# Editing a nanobody against an HTH marR-type domain-containing protein

The target is an HTH marR-type domain-containing protein from Sphingomonadales: MMIDIEIREILEADIAFHSKFGMNFIRPEAKIMFLLKQNGPLSIKETMSFLDLSYRGFYILMRRMIEKGHVYVKADDSDGRVKRLVLAESIMDCS

The starting nanobody, numbered sequentially rather than by an antibody scheme, is: EVQLVESGGGVVQPGGSLRLSCVASRIDVRLLRVAWYRQTPGNQRDWLATISEDWPPLYADSVKGRFTVSRDNAKNTVYLQMNSLRPEDTALYYCRDIPRNYWGQGTLVTVSS

In silico complex, binder last:
Amino acid sequence: MMIDIEIREILEADIAFHSKFGMNFIRPEAKIMFLLKQNGPLSIKETMSFLDLSYRGFYILMRRMIEKGHVYVKADDSDGRVKRLVLAESIMDCS
Amino acid sequence: EVQLVESGGGVVQPGGSLRLSCVASRIDVRLLRVAWYRQTPGNQRDWLATISEDWPPLYADSVKGRFTVSRDNAKNTVYLQMNSLRPEDTALYYCRDIPRNYWGQGTLVTVSS
Repeated sequence: MMIDIEIREILEADIAFHSKFGMNFIRPEAKIMFLLKQNGPLSIKETMSFLDLSYRGFYILMRRMIEKGHVYVKADDSDGRVKRLVLAESIMDCS
Repeated sequence: EVQLVESGGGVVQPGGSLRLSCVASRIDVRLLRVAWYRQTPGNQRDWLATISEDWPPLYADSVKGRFTVSRDNAKNTVYLQMNSLRPEDTALYYCRDIPRNYWGQGTLVTVSS
């Protein structure tokens, strides 16, 4: 299982920066995109748990990202009540 | 390299409690964003809870109110306290450092009815 090492290093650096300076240098939109790229579709709560945003702040951001076409919401294949955040194909394309 | 080792799994009766440990090495646990997952045979890993340095833990609806995640910085350890256990909680439990995508080996919890 090889994960993009560059994404891991970026996310790790942001944590170290936050620990030292009390702020993040990666915009939360980009962090969501990196996490979805690294992990594939994630539940909304799981995605929110990776971020330093309030519940309200996260949902405002998620709605904006959906409106811009960066991500979309898909019902989980195994449990239709669970909704997952999915990186748009145009952003996911590495080839 | 960051290493995570889970322990504390075992057999418990329904309604019982169990505390899992996730010991980190080669990194201060305060620099981790640790999540707990569980897996039953033939299924993908289900996210349960996440703890970070500055923010309150978040929980999946299936375990909210029964499970509590916490951190002991002196022991470099993240805990998952599991209360009111049910047979459907039987699974292999993993901890994970989310940004670095490192997983522990898993610890088995069996809730016998």

All structures here are computed, so every effect on binding is a prediction rather than a measurement.

## R33Q and P57D

The binder with R to Q at position 33 and P to D at position 57 is a weaker predicted hit than its parent, the starting design. In the parent, R33 of CDR1 hydrogen-bonds to the backbone of target S49 and F50 and pairs with target D52, while P57 makes no steady contact. The variant cannot be placed reliably, leaving the cause uncertain.

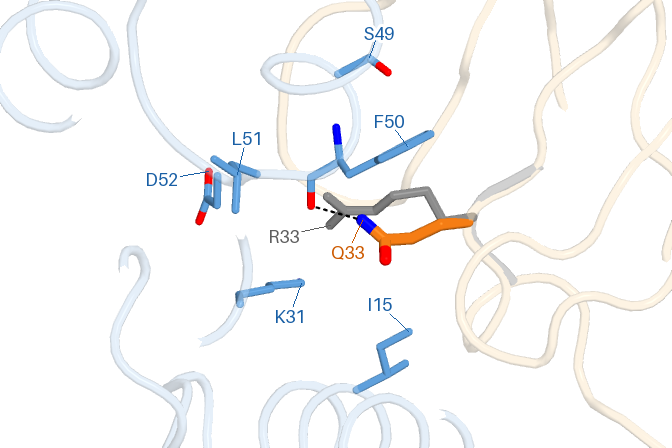
R to Q at position 33 beside target S49, F50 and D52, with the old side chain gray, the new orange and the target blue. Throughout, dashed lines are the polar contacts of just the one model drawn; only those that persist from model to model count as bonds in the text.

## I27V and L58V

In terms of predicted binding, I to V at position 27 and L to V at position 58 make the binder superior to the parent, and both are kept. Position 27 stays off the interface, and V58 in CDR2 rests against target M48 and S49 as leucine did. Binder D54 loses target H18, and R96 its salt bridge to target E46, so the contacts do not explain the gain.

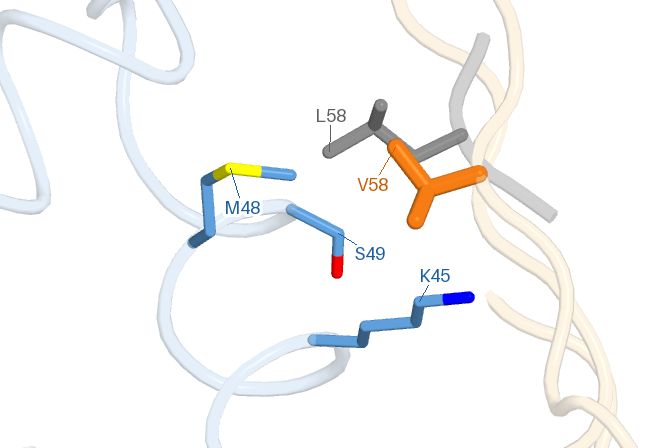
L to V at position 58, with target K45, M48 and S49.

## R33K and I98F

Computed against the parent, R to K at position 33 with I to F at position 98 is positive for binding, and this design becomes the parent. K33 gives up the backbone hydrogen bonds but keeps the salt bridge to target D52. In CDR3, I98 reached only target F50, whereas F98 also meets L11, I15 and L35. Fuller coverage of this hydrophobic patch plausibly helps, though neither edit is isolated.

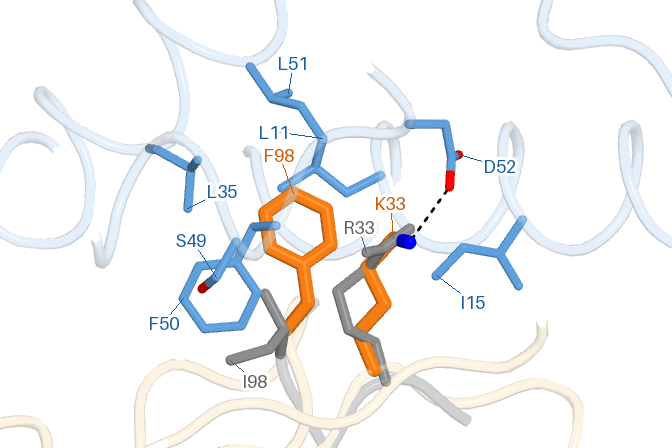
R to K at position 33 and I to F at position 98, with target L11, I15, L35, F50 and D52.

## R30A and P99N

With R to A at position 30 and P to N at position 99, the binder is a weaker predicted hit than the parent. Position 30 has no stable contact either way. P99 lies against target E12 and I15, while N99 only grazes that helix, suggesting a loss of packing.

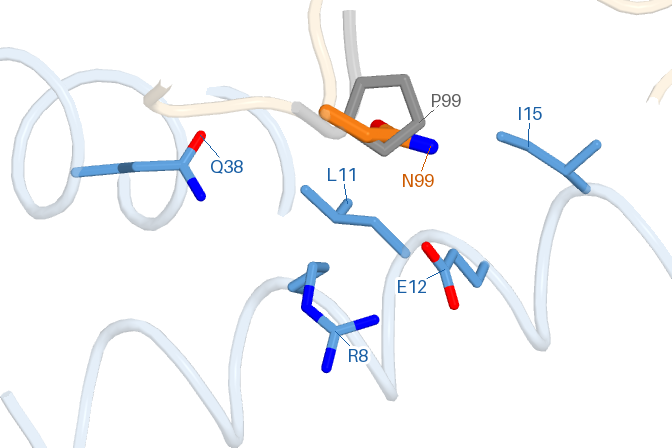
P to N at position 99, with target E12 and I15.

## V58L and P99N

V to L at position 58 and P to N at position 99 are expected to make binding inferior to the parent's. L58 keeps valine's partners. N99 trades proline's contacts for target R8 and L11, including a hydrogen bond to the R8 backbone, which apparently does not compensate.

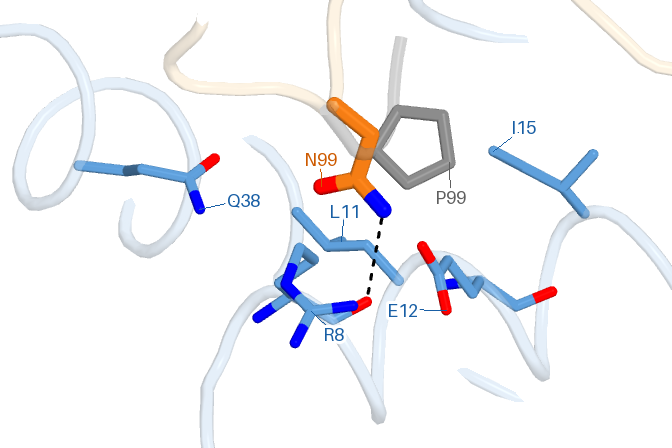
P to N at position 99, with target R8 and L11.

## T50N and P99D

The computed outcome of T to N at position 50 and P to D at position 99 is strongly negative for binding relative to the parent. T50 in CDR2 had hydrogen-bonded to target S49 and packed against target S49 and F50. No dependable pose emerges, though an aspartate near target E12 could be repelled.

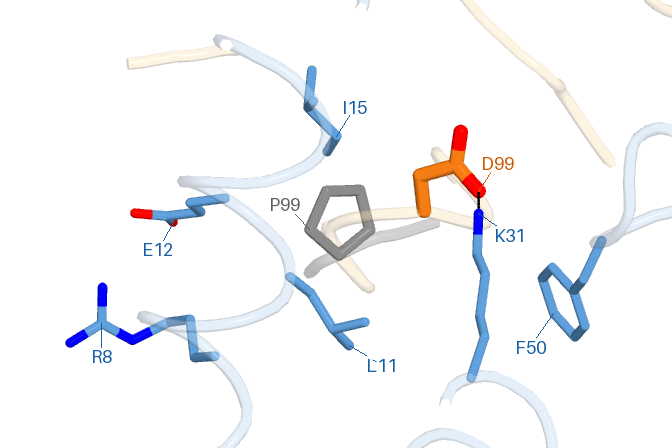
P to D at position 99, with target E12, I15 and K31.

## T50S and Y59R

The binder with T to S at position 50 and Y to R at position 59 is a far weaker predicted hit than the parent. S50 keeps the hydrogen bond to target S49 but loses the packing, which suggests that threonine's methyl group matters. R59 gains a backbone hydrogen bond to target K45, which tyrosine only brushed.

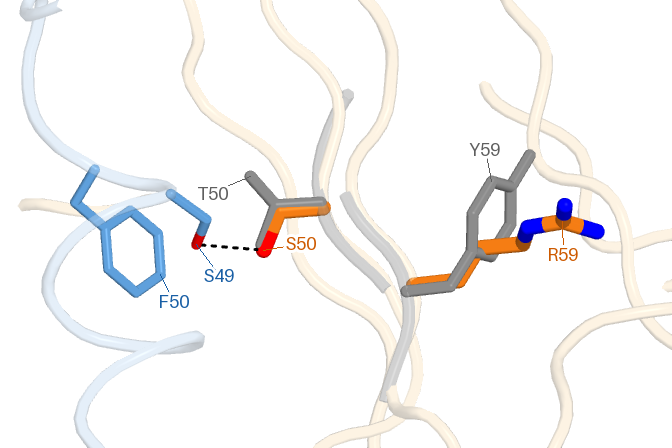
T to S at position 50 and Y to R at position 59, with target S49 and F50.

## T50V and F98Y

In modelled binding, T to V at position 50 and F to Y at position 98 leave the binder far inferior to the parent. Its placement is uncertain. Valine lacks the hydroxyl that bonded to target S49, and tyrosine brings one to a hydrophobic patch, so either could be costly.

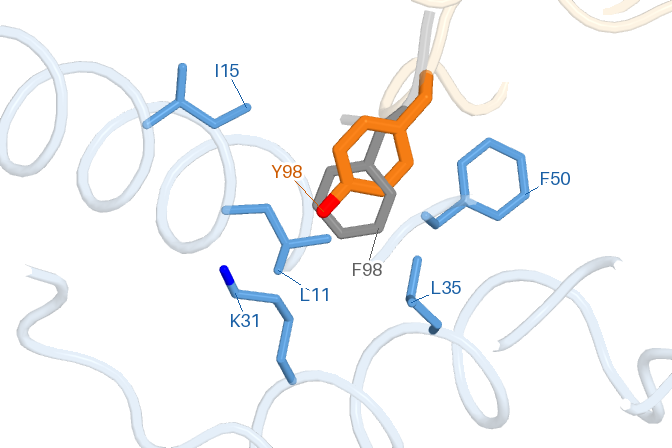
F to Y at position 98, with target L11, I15, L35 and F50.

## K33Y and A35F

Computed against the parent, K to Y at position 33 with A to F at position 35 is sharply negative for binding. Both original residues touch target F50. Two added rings may crowd it, and tyrosine cannot form the salt bridge to target D52, but there is no trustworthy pose to confirm this.

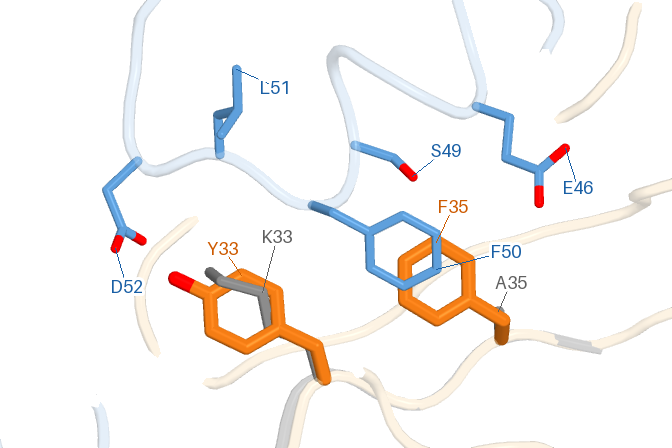
K to Y at position 33 and A to F at position 35, laid onto the parent's pose near target F50 and D52.

## W55F and P99E

With W to F at position 55 and P to E at position 99, the binder is a much weaker predicted hit than the parent. F55 loses tryptophan's hydrogen bond to target D52. E99 gains a salt bridge to target K31, but binder R100 loses its own to target E12, possibly a poor exchange.

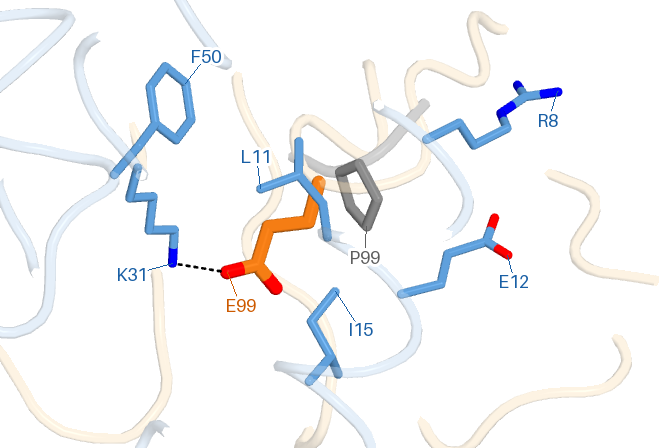
P to E at position 99, with target E12, I15 and K31.

## Y59I and N101G

Y to I at position 59 and N to G at position 101 leave predicted binding on par with the parent's, and neither is kept. G101 loses asparagine's contact with target Q38. A backbone hydrogen bond from I59 to target K45, and new CDR3 packing against target R8, may offset this.

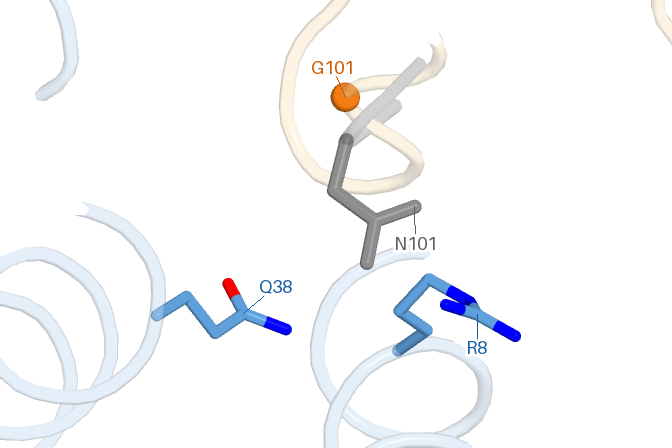
N to G at position 101, with target R8 and Q38.

## K33R and T50S

The computed outcome of K to R at position 33 and T to S at position 50 is strongly negative for binding against the parent. R33 keeps the salt bridge to target D52 but approaches the positive target K31. S50 again bonds to target S49 without packing, adding to the case for threonine's methyl group.

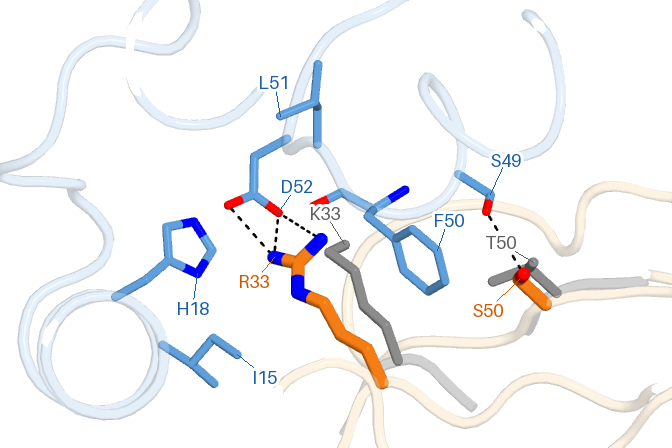
K to R at position 33 and T to S at position 50, with target S49, F50 and D52.

## K33Q and P99N

The binder with K to Q at position 33 and P to N at position 99 is a far stronger predicted hit than the parent, and replaces it. The pose shifts. Q33 gives up target D52, packs against target I15 as well as F50, and hydrogen-bonds to target K31, which a neutral amide can approach without repulsion. N99 leaves proline's site for target R8 and a backbone hydrogen bond to target Q38. Binder L31 and Q44 gain target A16 and S78, respectively.

Both new residues appeared separately in poorer designs, so their value probably depends on their context and the shifted pose.

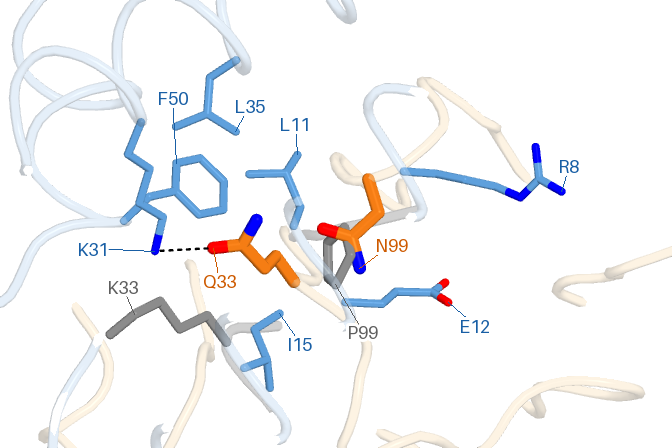
K to Q at position 33 and P to N at position 99, with target R8, I15, K31 and F50.

## R30S and R100E

R to S at position 30 and R to E at position 100 are expected to make binding far inferior to the new parent's. R30 hardly met the target, whereas R100 formed a salt bridge with target E12. Charge reversal is the likelier cause, although the variant has no reliable pose.

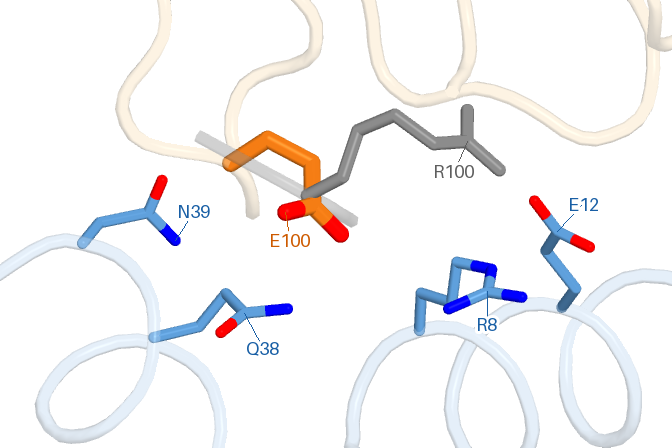
R to E at position 100, laid onto the parent's pose near target R8 and E12.

## W55Y and N99M

Computed against the parent, W to Y at position 55 with N to M at position 99 is heavily negative for binding. Y55 exchanges packing against target H18 for a hydrogen bond to target N24. M99 keeps the backbone bond but moves from target R8 to L11, E12 and I15. Binder Q33 loses its bond to target K31, which may contribute.

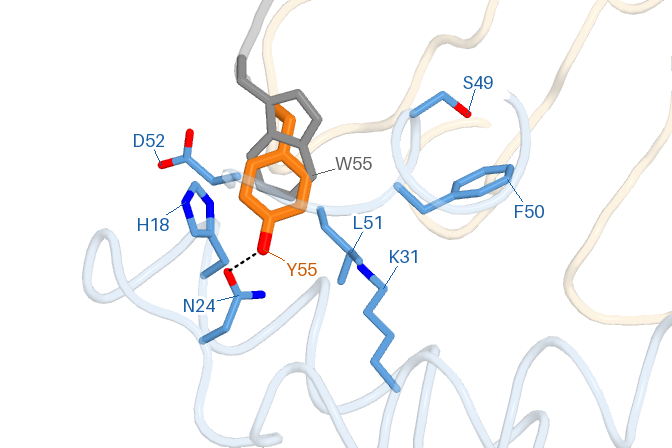
W to Y at position 55, with target H18, N24 and F50.

## T50N and R96N

With T to N at position 50 and R to N at position 96, the binder is a far weaker predicted hit than the parent. N50 still bonds to target S49 but no longer packs against it. N96 loses arginine's hydrogen bond to the backbone of target N39, probably because it is too short.

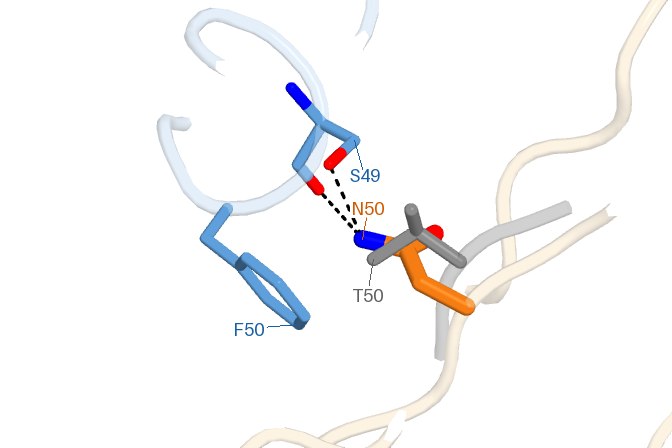
T to N at position 50, with target S49 and F50.

## T50R and N101Q

In modelled binding, T to R at position 50 and N to Q at position 101 make the binder far inferior to the parent. Arginine may be too large for threonine's site, and glutamine may disturb N101's fit against target Q38 and N39. Without a settled pose, both ideas remain conjecture.

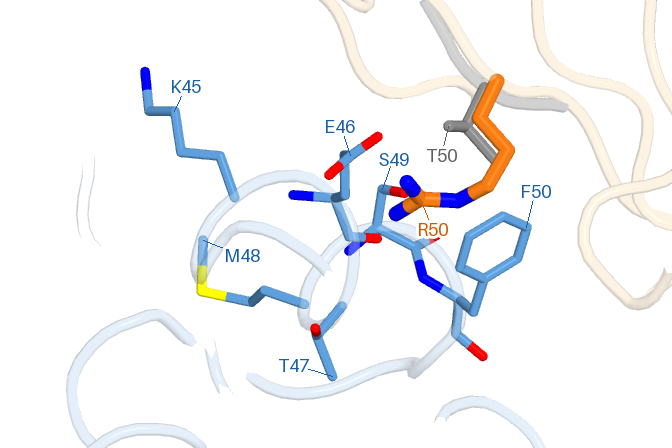
T to R at position 50, laid onto the parent's pose near target E46, S49 and F50.

## R96Q and N101D

The computed outcome of R to Q at position 96 and N to D at position 101 is strongly negative for binding against the parent. Both original residues engage target N39. The edits may disrupt this and also make CDR3 more negative, but the variant cannot be positioned with confidence.

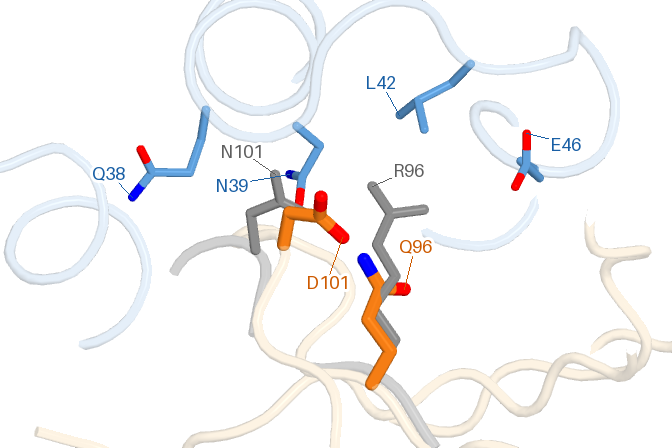
R to Q at position 96 and N to D at position 101, laid onto the parent's pose near target Q38 and N39.

## D97F and R100K

The binder with D to F at position 97 and R to K at position 100 is a much weaker predicted hit than the parent. The pose moves: D97 had skimmed target N39, while F97 meets target I15, which binder Q33 loses. K100 lies against target N39 without arginine's bridge to target E12, so preserving the charge seems insufficient here.

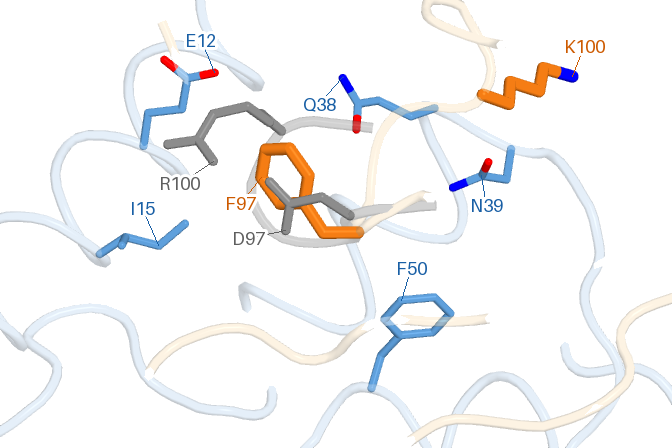
D to F at position 97 and R to K at position 100, with the parent laid onto the new pose near target E12, I15 and N39.

## What the predictions favor

The best design carries V27, Q33, V58, F98 and N99, and is predicted to bind far better than the start: EVQLVESGGGVVQPGGSLRLSCVASRVDVRLLQVAWYRQTPGNQRDWLATISEDWPPVYADSVKGRFTVSRDNAKNTVYLQMNSLRPEDTALYYCRDFNRNYWGQGTLVTVSS

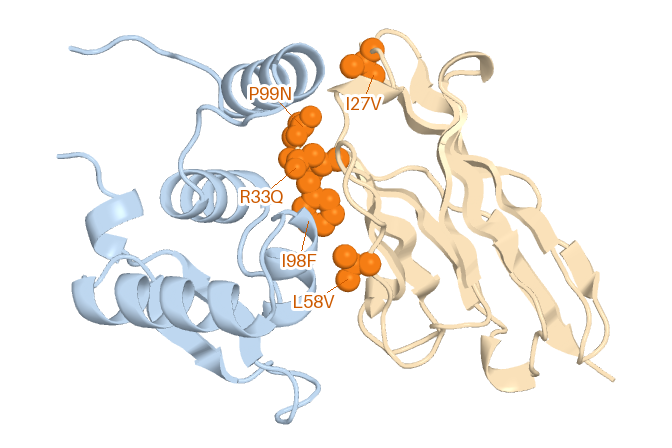
The final complex, with the target pale blue, the binder pale orange and side chains that differ from the start as orange spheres.

The confidently modelled interface gathers binder Q33, T50, W55 and F98 around target F50. Framework residues Y37, W47 and D61, never edited, cover target K45 and E46.

The predictions favor a small side chain with both hydroxyl and methyl at position 50, tryptophan at 55, valine at 58, a nonpolar ring at 98, and neutral amides at 33 and 99 together. They also favor arginines at 96 and 100, reaching target N39 and E12. They disfavor every tested replacement of T50, added acids at 99 to 101, and bulky rings at 33, 35 or 97. Because the edits come in pairs, each single-position preference remains an inference.